# A minibinder against an AHH domain-containing protein

The target is an AHH domain-containing protein from Rhodanobacteraceae.

Target sequence: MTKEVAANKGDPFKKFGTHSADMRVALNQINPALAYKVGNMEWLNQVKQGIRYENGETISELSERMFLVAAMVELATSHDPSKVLASNMKAAGDPKPEGETEAHHIVAFKAQGAHASRRLLFRWRVAINDKDNGVHLPAFKRSVVVSIPDALKHRPVHTDVYHMAVFRRLDTYAKTDGTDTAVGREALKSIKRKILNGTFPYLREHQR

Starting binder: MSEEVKQLVEAAEKDDFEKIFGILLKIGNDEIREFKKIVEKKYEEAGDDKDKKEIAIAALYLANFVLKENQ

Predicted structure:
Amino acid sequence: MTKEVAANKGDPFKKFGTHSADMRVALNQINPALAYKVGNMEWLNQVKQGIRYENGETISELSERMFLVAAMVELATSHDPSKVLASNMKAAGDPKPEGETEAHHIVAFKAQGAHASRRLLFRWRVAINDKDNGVHLPAFKRSVVVSIPDALKHRPVHTDVYHMAVFRRLDTYAKTDGTDTAVGREALKSIKRKILNGTFPYLREHQR
Amino acid sequence: MSEEVKQLVEAAEKDDFEKIFGILLKIGNDEIREFKKIVEKKYEEAGDDKDKKEIAIAALYLANFVLKENQ
Repeated sequence: MTKEVAANKGDPFKKFGTHSADMRVALNQINPALAYKVGNMEWLNQVKQGIRYENGETISELSERMFLVAAMVELATSHDPSKVLASNMKAAGDPKPEGETEAHHIVAFKAQGAHASRRLLFRWRVAINDKDNGVHLPAFKRSVVVSIPDALKHRPVHTDVYHMAVFRRLDTYAKTDGTDTAVGREALKSIKRKILNGTFPYLREHQR
Repeated sequence: MSEEVKQLVEAAEKDDFEKIFGILLKIGNDEIREFKKIVEKKYEEAGDDKDKKEIAIAALYLANFVLKENQ
């Protein structure tokens, strides 16, 4: 069945851009009065419709709920999240170092074990590709990167133990303040320091 | 109503949009359209409750997004 969608010109499946524009388009397909109401709210906050990154940092004027929705759409539509993350880190003054490195999402982009951590990040209004959710790591177990000699290696770190350890640390900070963005950024920086100095747990023996 | 649509409605009642999105990505378009109709009714029934109306708007947005992705 090939029924042409009678959508307006916006296509919510296009690359990064204004999620708010795509939201208005999607809602027009089902209820123009509802779409108008939603569109006006976001139009009044024009500067930061949806989610975007400035100097690598998440910028959004959406409500908490709508931020979560937009952040999840980013998860579903990103074609190369590691490149987006690395670009944001570079814009923030943290370019890819010399050597065999990959940009690592501290809170994982796709892993099921990071589900709860992603929810904490988004409540802090930190989107998944924010500069503070990134750290450059040696790509493989065998990779040697002189500038980060003590860092954990990217590929071996993706374990259930790692994802649980990330959640536990984020949750501790969230109990202090689950909505203050600065608290969320400090939680991520705390994890990043331990990853870079090789002390962040990711194996069962690290837990005891 | 299918089991998956019941799960979607329950997730919306719990304000659990990650679960909603996960289910929407796994089911067929007919089930998504059934969910949309339920959510549209909940929007109208919410009256002056802005939180319930925003829940409905968010759910409709995700449902339409997935329908568009499935084309």

All structures and binding effects described here were computed rather than measured.

## Y61E

Y61, in the binder's fourth helix, lay against target M23 and V69. Compared with the starting design, Y61E was predicted to reduce affinity sharply. No reliable binding pose emerged, probably because a charged carboxylate suited these nonpolar neighbors poorly.

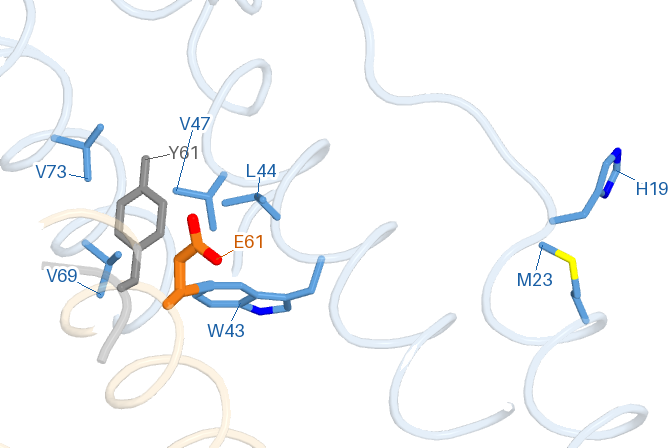
Y61E near target M23 and V69, with the old side chain gray, the new one orange and target residues blue. These views use one predicted model apiece and draw its polar contacts as dashes; the description keeps to bonds found in a majority of the models.

## N64G and F65H

In the same helix, N64 touched target I30, while F65 contacted target P12, F13, V73, A76 and T77. Once N64G and F65H were made, the modelled interaction weakened. The binder shifted, G64 made no lasting contact, and H65 retained only V73. Reduced hydrophobic coverage or a glycine-loosened helix could have been responsible.

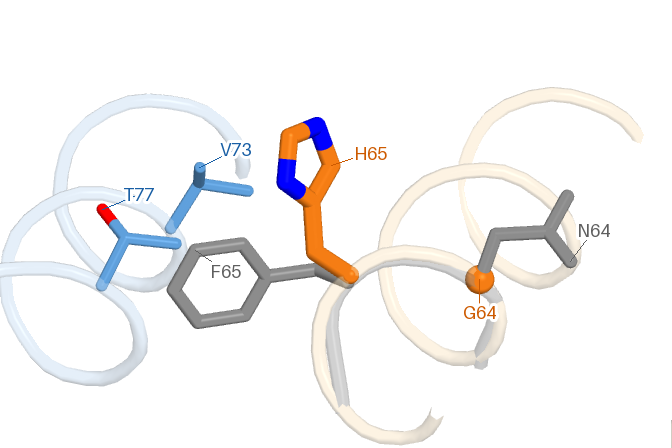
F65H and N64G near target V73 and T77, with the old binder superimposed on the new pose.

## A58K

Binder A58, also in helix 4, rested against target R65. The predicted effect of A58K was a large loss of binding. The complex had no dependable pose, suggesting that a long, positive side chain fitted badly beside the arginine.

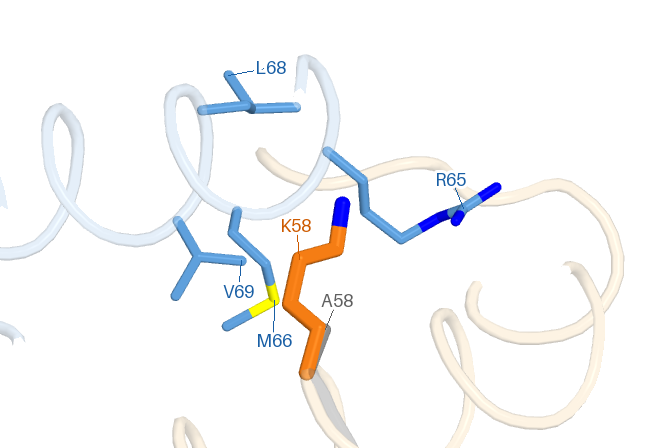
A58K, overlaid on the earlier pose, near target R65 and M66.

## E44R and V66L

Binder E44, in helix 3, only grazed target N31, and V66, in helix 4, had no stable target contact. With E44R and V66L, the design was predicted to bind much more loosely. Neither new residue engaged the target, and binder Y43 left target L34 as the pose moved. These contacts did not explain so large a loss.

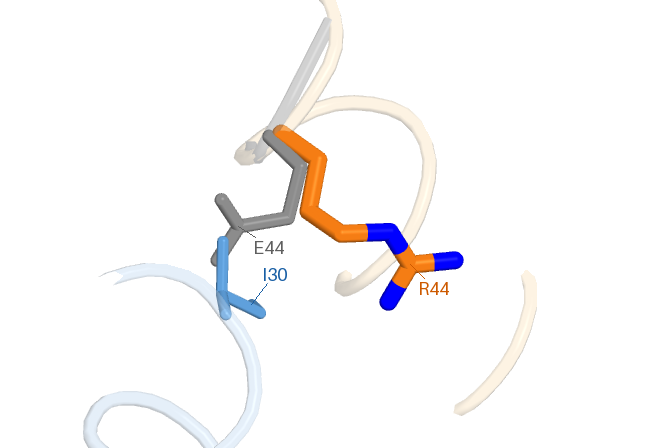
E44R near target I30, with the old binder superimposed on the new pose.

## E31D and K50P

Neither binder E31, in helix 3, nor K50, in helix 4, consistently touched the target. When E31D and K50P were introduced, predicted binding improved, and both were carried forward. The new residues also stayed off the interface, but the binder repositioned, bringing Y61 onto target V47 and Y43 off target L34. The benefit was presumably indirect and could not be assigned to either mutation.

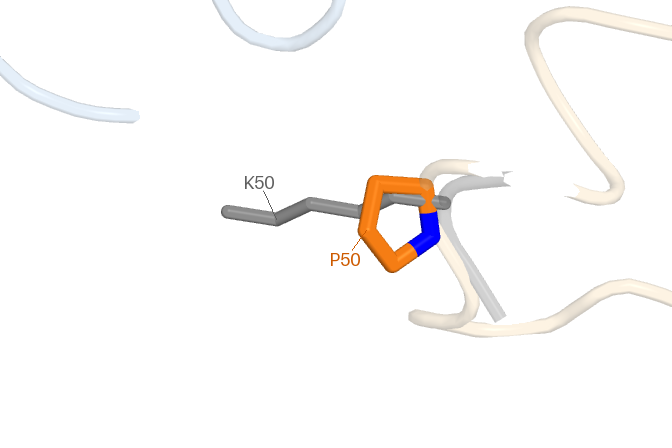
K50P, with the old binder superimposed on the new pose and no target residue near enough to draw.

## Y43N and N64W

Binder Y43, in helix 3, now lacked a stable partner, and N64 merely brushed target N40. Compared with the best design so far, Y43N with N64W lowered predicted affinity. Neither replacement found a lasting contact, and the shifted pose separated binder Y61 from target V47, which may have contributed.

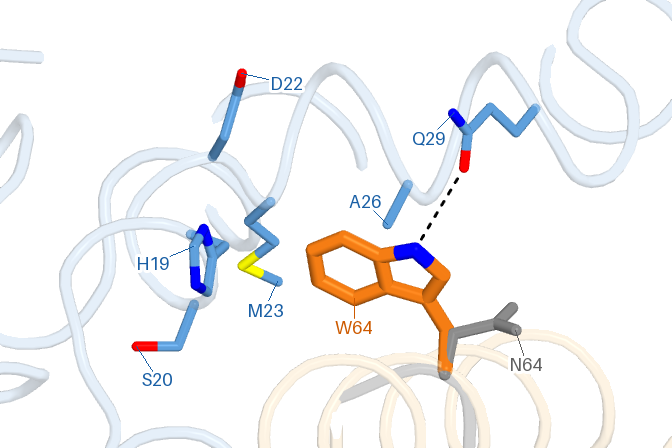
N64W near target H19, M23 and A26, with the old binder superimposed on the new pose.

## D15Y

Binder D15, in a loop, formed a salt bridge with target R65. Once D15Y was made, the modelled interaction was severely undermined. No trustworthy pose remained. Tyrosine could not supply the negative charge, so this ion pair was probably an important anchor.

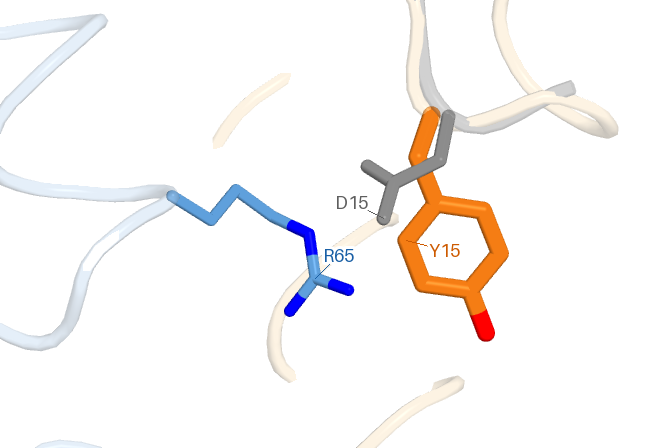
D15Y, overlaid on the earlier pose, beside target R65.

## E18I and K68Q

Binder E18, in helix 2, touched target M72, hydrogen-bonded to H115 and formed a salt bridge with R119. Binder K68, in helix 4, had no regular partner. The computed effect of E18I with K68Q was weaker binding. I18 lay against target L68, M72 and R119, while Q68 stayed unengaged. Nonpolar packing apparently could not replace the polar bonds, although neither mutation was tested alone.

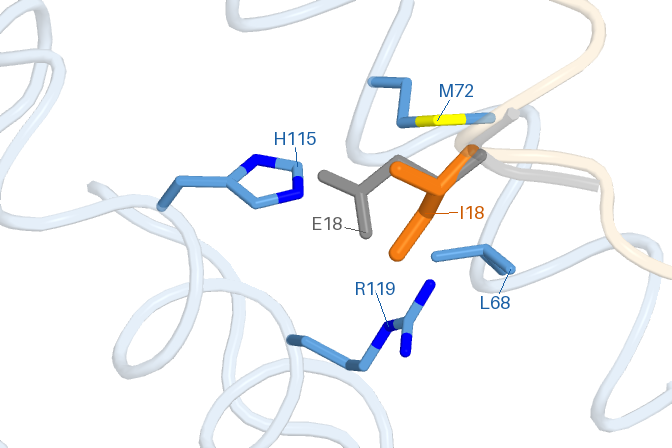
E18I among target L68, M72, H115 and R119.

## F21Y and E69I

Binder F21, in helix 2, covered target M72 and A76, whereas E69, in helix 4, made no persistent contact. With F21Y and E69I, the design was expected to bind more loosely. Y21 kept M72 but lost A76, and I69 gained no partner. The added hydroxyl may have suited this nonpolar patch poorly, though E69I could also have mattered.

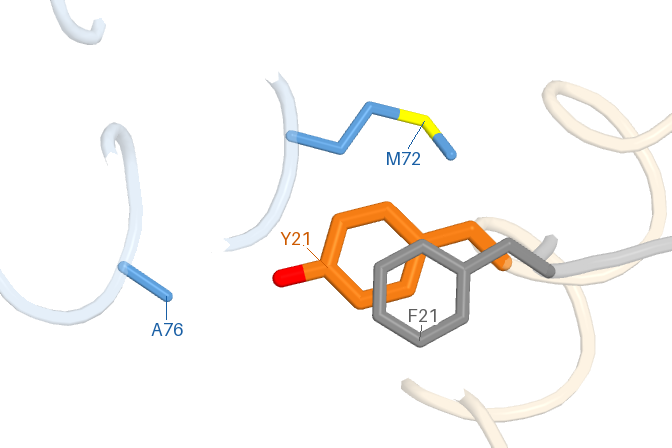
F21Y beside target M72 and A76.

## F17M

Binder F17, in helix 2, packed against target R65 and V69. When F17M was introduced, predicted binding improved, and the mutation was kept. M17 held the same partners, while a shift brought binder E18 against target L68. Flexible methionine may have let the helices settle together better than the rigid ring did.

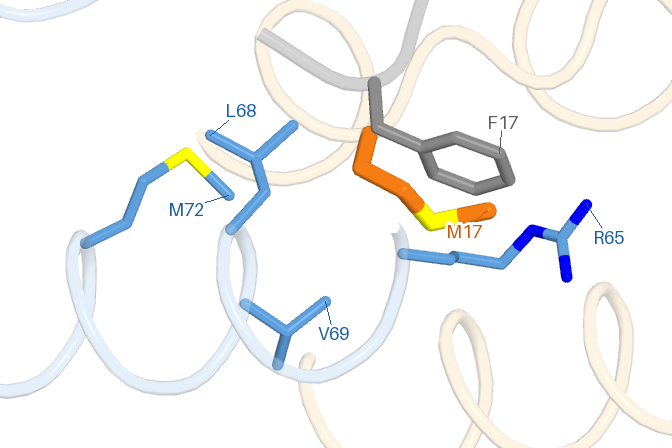
F17M near target R65, L68, V69 and M72.

## F21V and L60I

Binder F21 still covered target M72 and A76, and L60, in helix 4, touched target Y36. Compared with the best design so far, F21V with L60I was predicted to reduce affinity greatly. No credible pose was found. Valine may have been too short for the patch, and both β-branched replacements could have strained their helices.

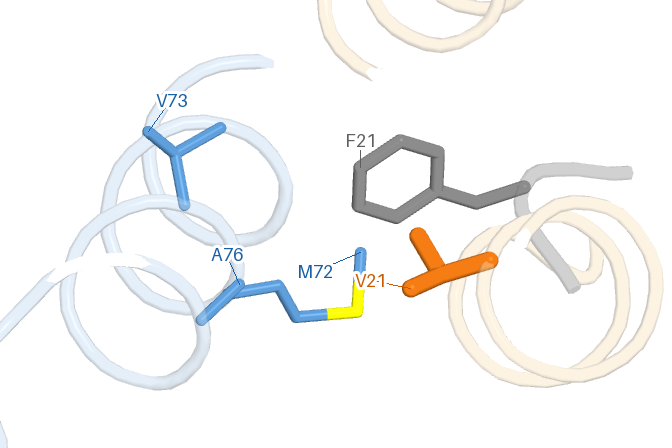
F21V near target M72, V73 and A76.

## E69Q

Binder E69 still had no consistent target partner. Once E69Q was made, the predicted interaction was essentially preserved, and the mutation was not adopted. Q69 likewise stayed unengaged, although binder D15 added packing against target R65. The charge at position 69 seemed dispensable.

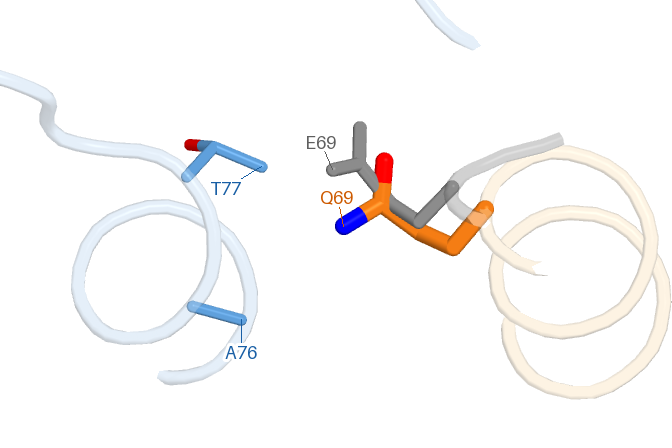
E69Q near target A76 and T77.

## Y61I

By now, binder Y61 contacted target W43, L44, V47, V69 and V73 and hydrogen-bonded to the L44 backbone. Y61I had little effect on predicted binding and was not kept. I61 retained W43 and V47, while binder L62 reached target M72 in an adjusted pose. Neither the ring nor its hydrogen bond appeared essential, provided the replacement was hydrophobic.

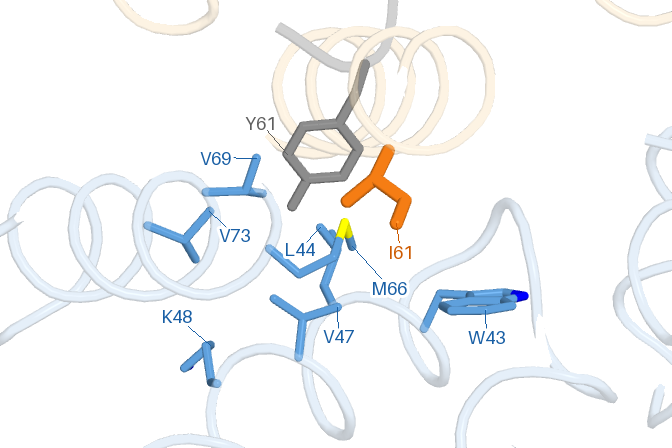
Y61I near target W43, L44, V47 and V69.

## Y61V

Y61V replaced the same tyrosine, with its broad packing and backbone hydrogen bond. This design was predicted to bind more tightly and became the best so far. V61 touched target W43, L44 and V47. In the new pose, binder L62 reached target M72 and F65 reached target K48, although binder K68 also approached that like-charged lysine. The compact valine probably let its neighbors seat better.

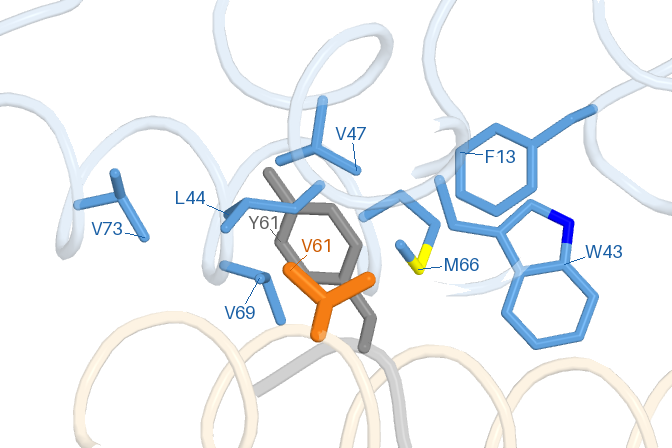
Y61V near target W43, L44 and V47.

## M17F and F65L

Binder M17 lay against target R65 and V69, and F65 spanned target L44, K48, V73, A76 and T77. When M17F and F65L were introduced, predicted binding weakened greatly. F17 kept only R65, and L65 only L44 and V73. Reversing the favorable methionine mutation probably cost something, and leucine covered less surface, but their shares could not be separated.

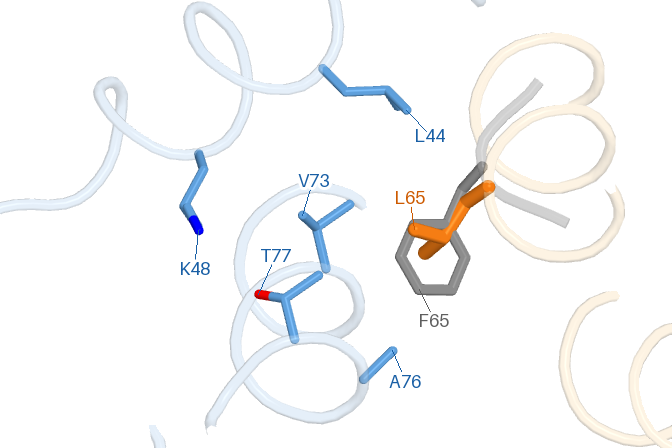
F65L near target L44, K48, V73, A76 and T77.

## What the target wants from a binder

The best design overall carried F17M, E31D, K50P and Y61V. Its interface was confidently modelled, and its predicted binding far exceeded that of the starting design.

Final binder: MSEEVKQLVEAAEKDDMEKIFGILLKIGNDDIREFKKIVEKKYEEAGDDPDKKEIAIAALVLANFVLKENQ

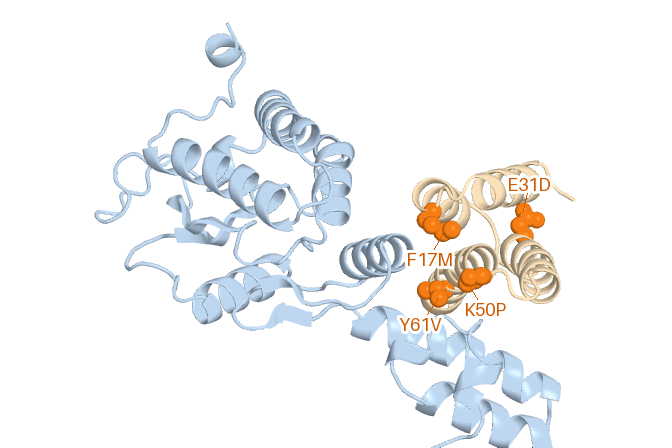
The final complex, with the target pale blue, the binder pale orange and the mutated side chains as orange spheres.

The predictions favored acidic residues facing the target's arginines. Binder D15, D51 and E54 paired with target R65, and binder E18 engaged target R119 and H115. They also favored hydrophobic side chains matched to the available space: flexible methionine at 17, small alanine at 58 beside target R65 and M66, and compact valine at 61 against target W43, L44 and V47. Phenylalanine appeared best retained at 21, over target M72 and A76, and at 65, over the patch around target V73, although that evidence came from paired mutations.

The predictions argued against removing the acid at 15 or 18, placing lysine at 58 or glutamate at 61, and shrinking either phenylalanine or making it more polar. Mutations without direct target contacts moved predicted binding in both directions, so even these positions deserve attention.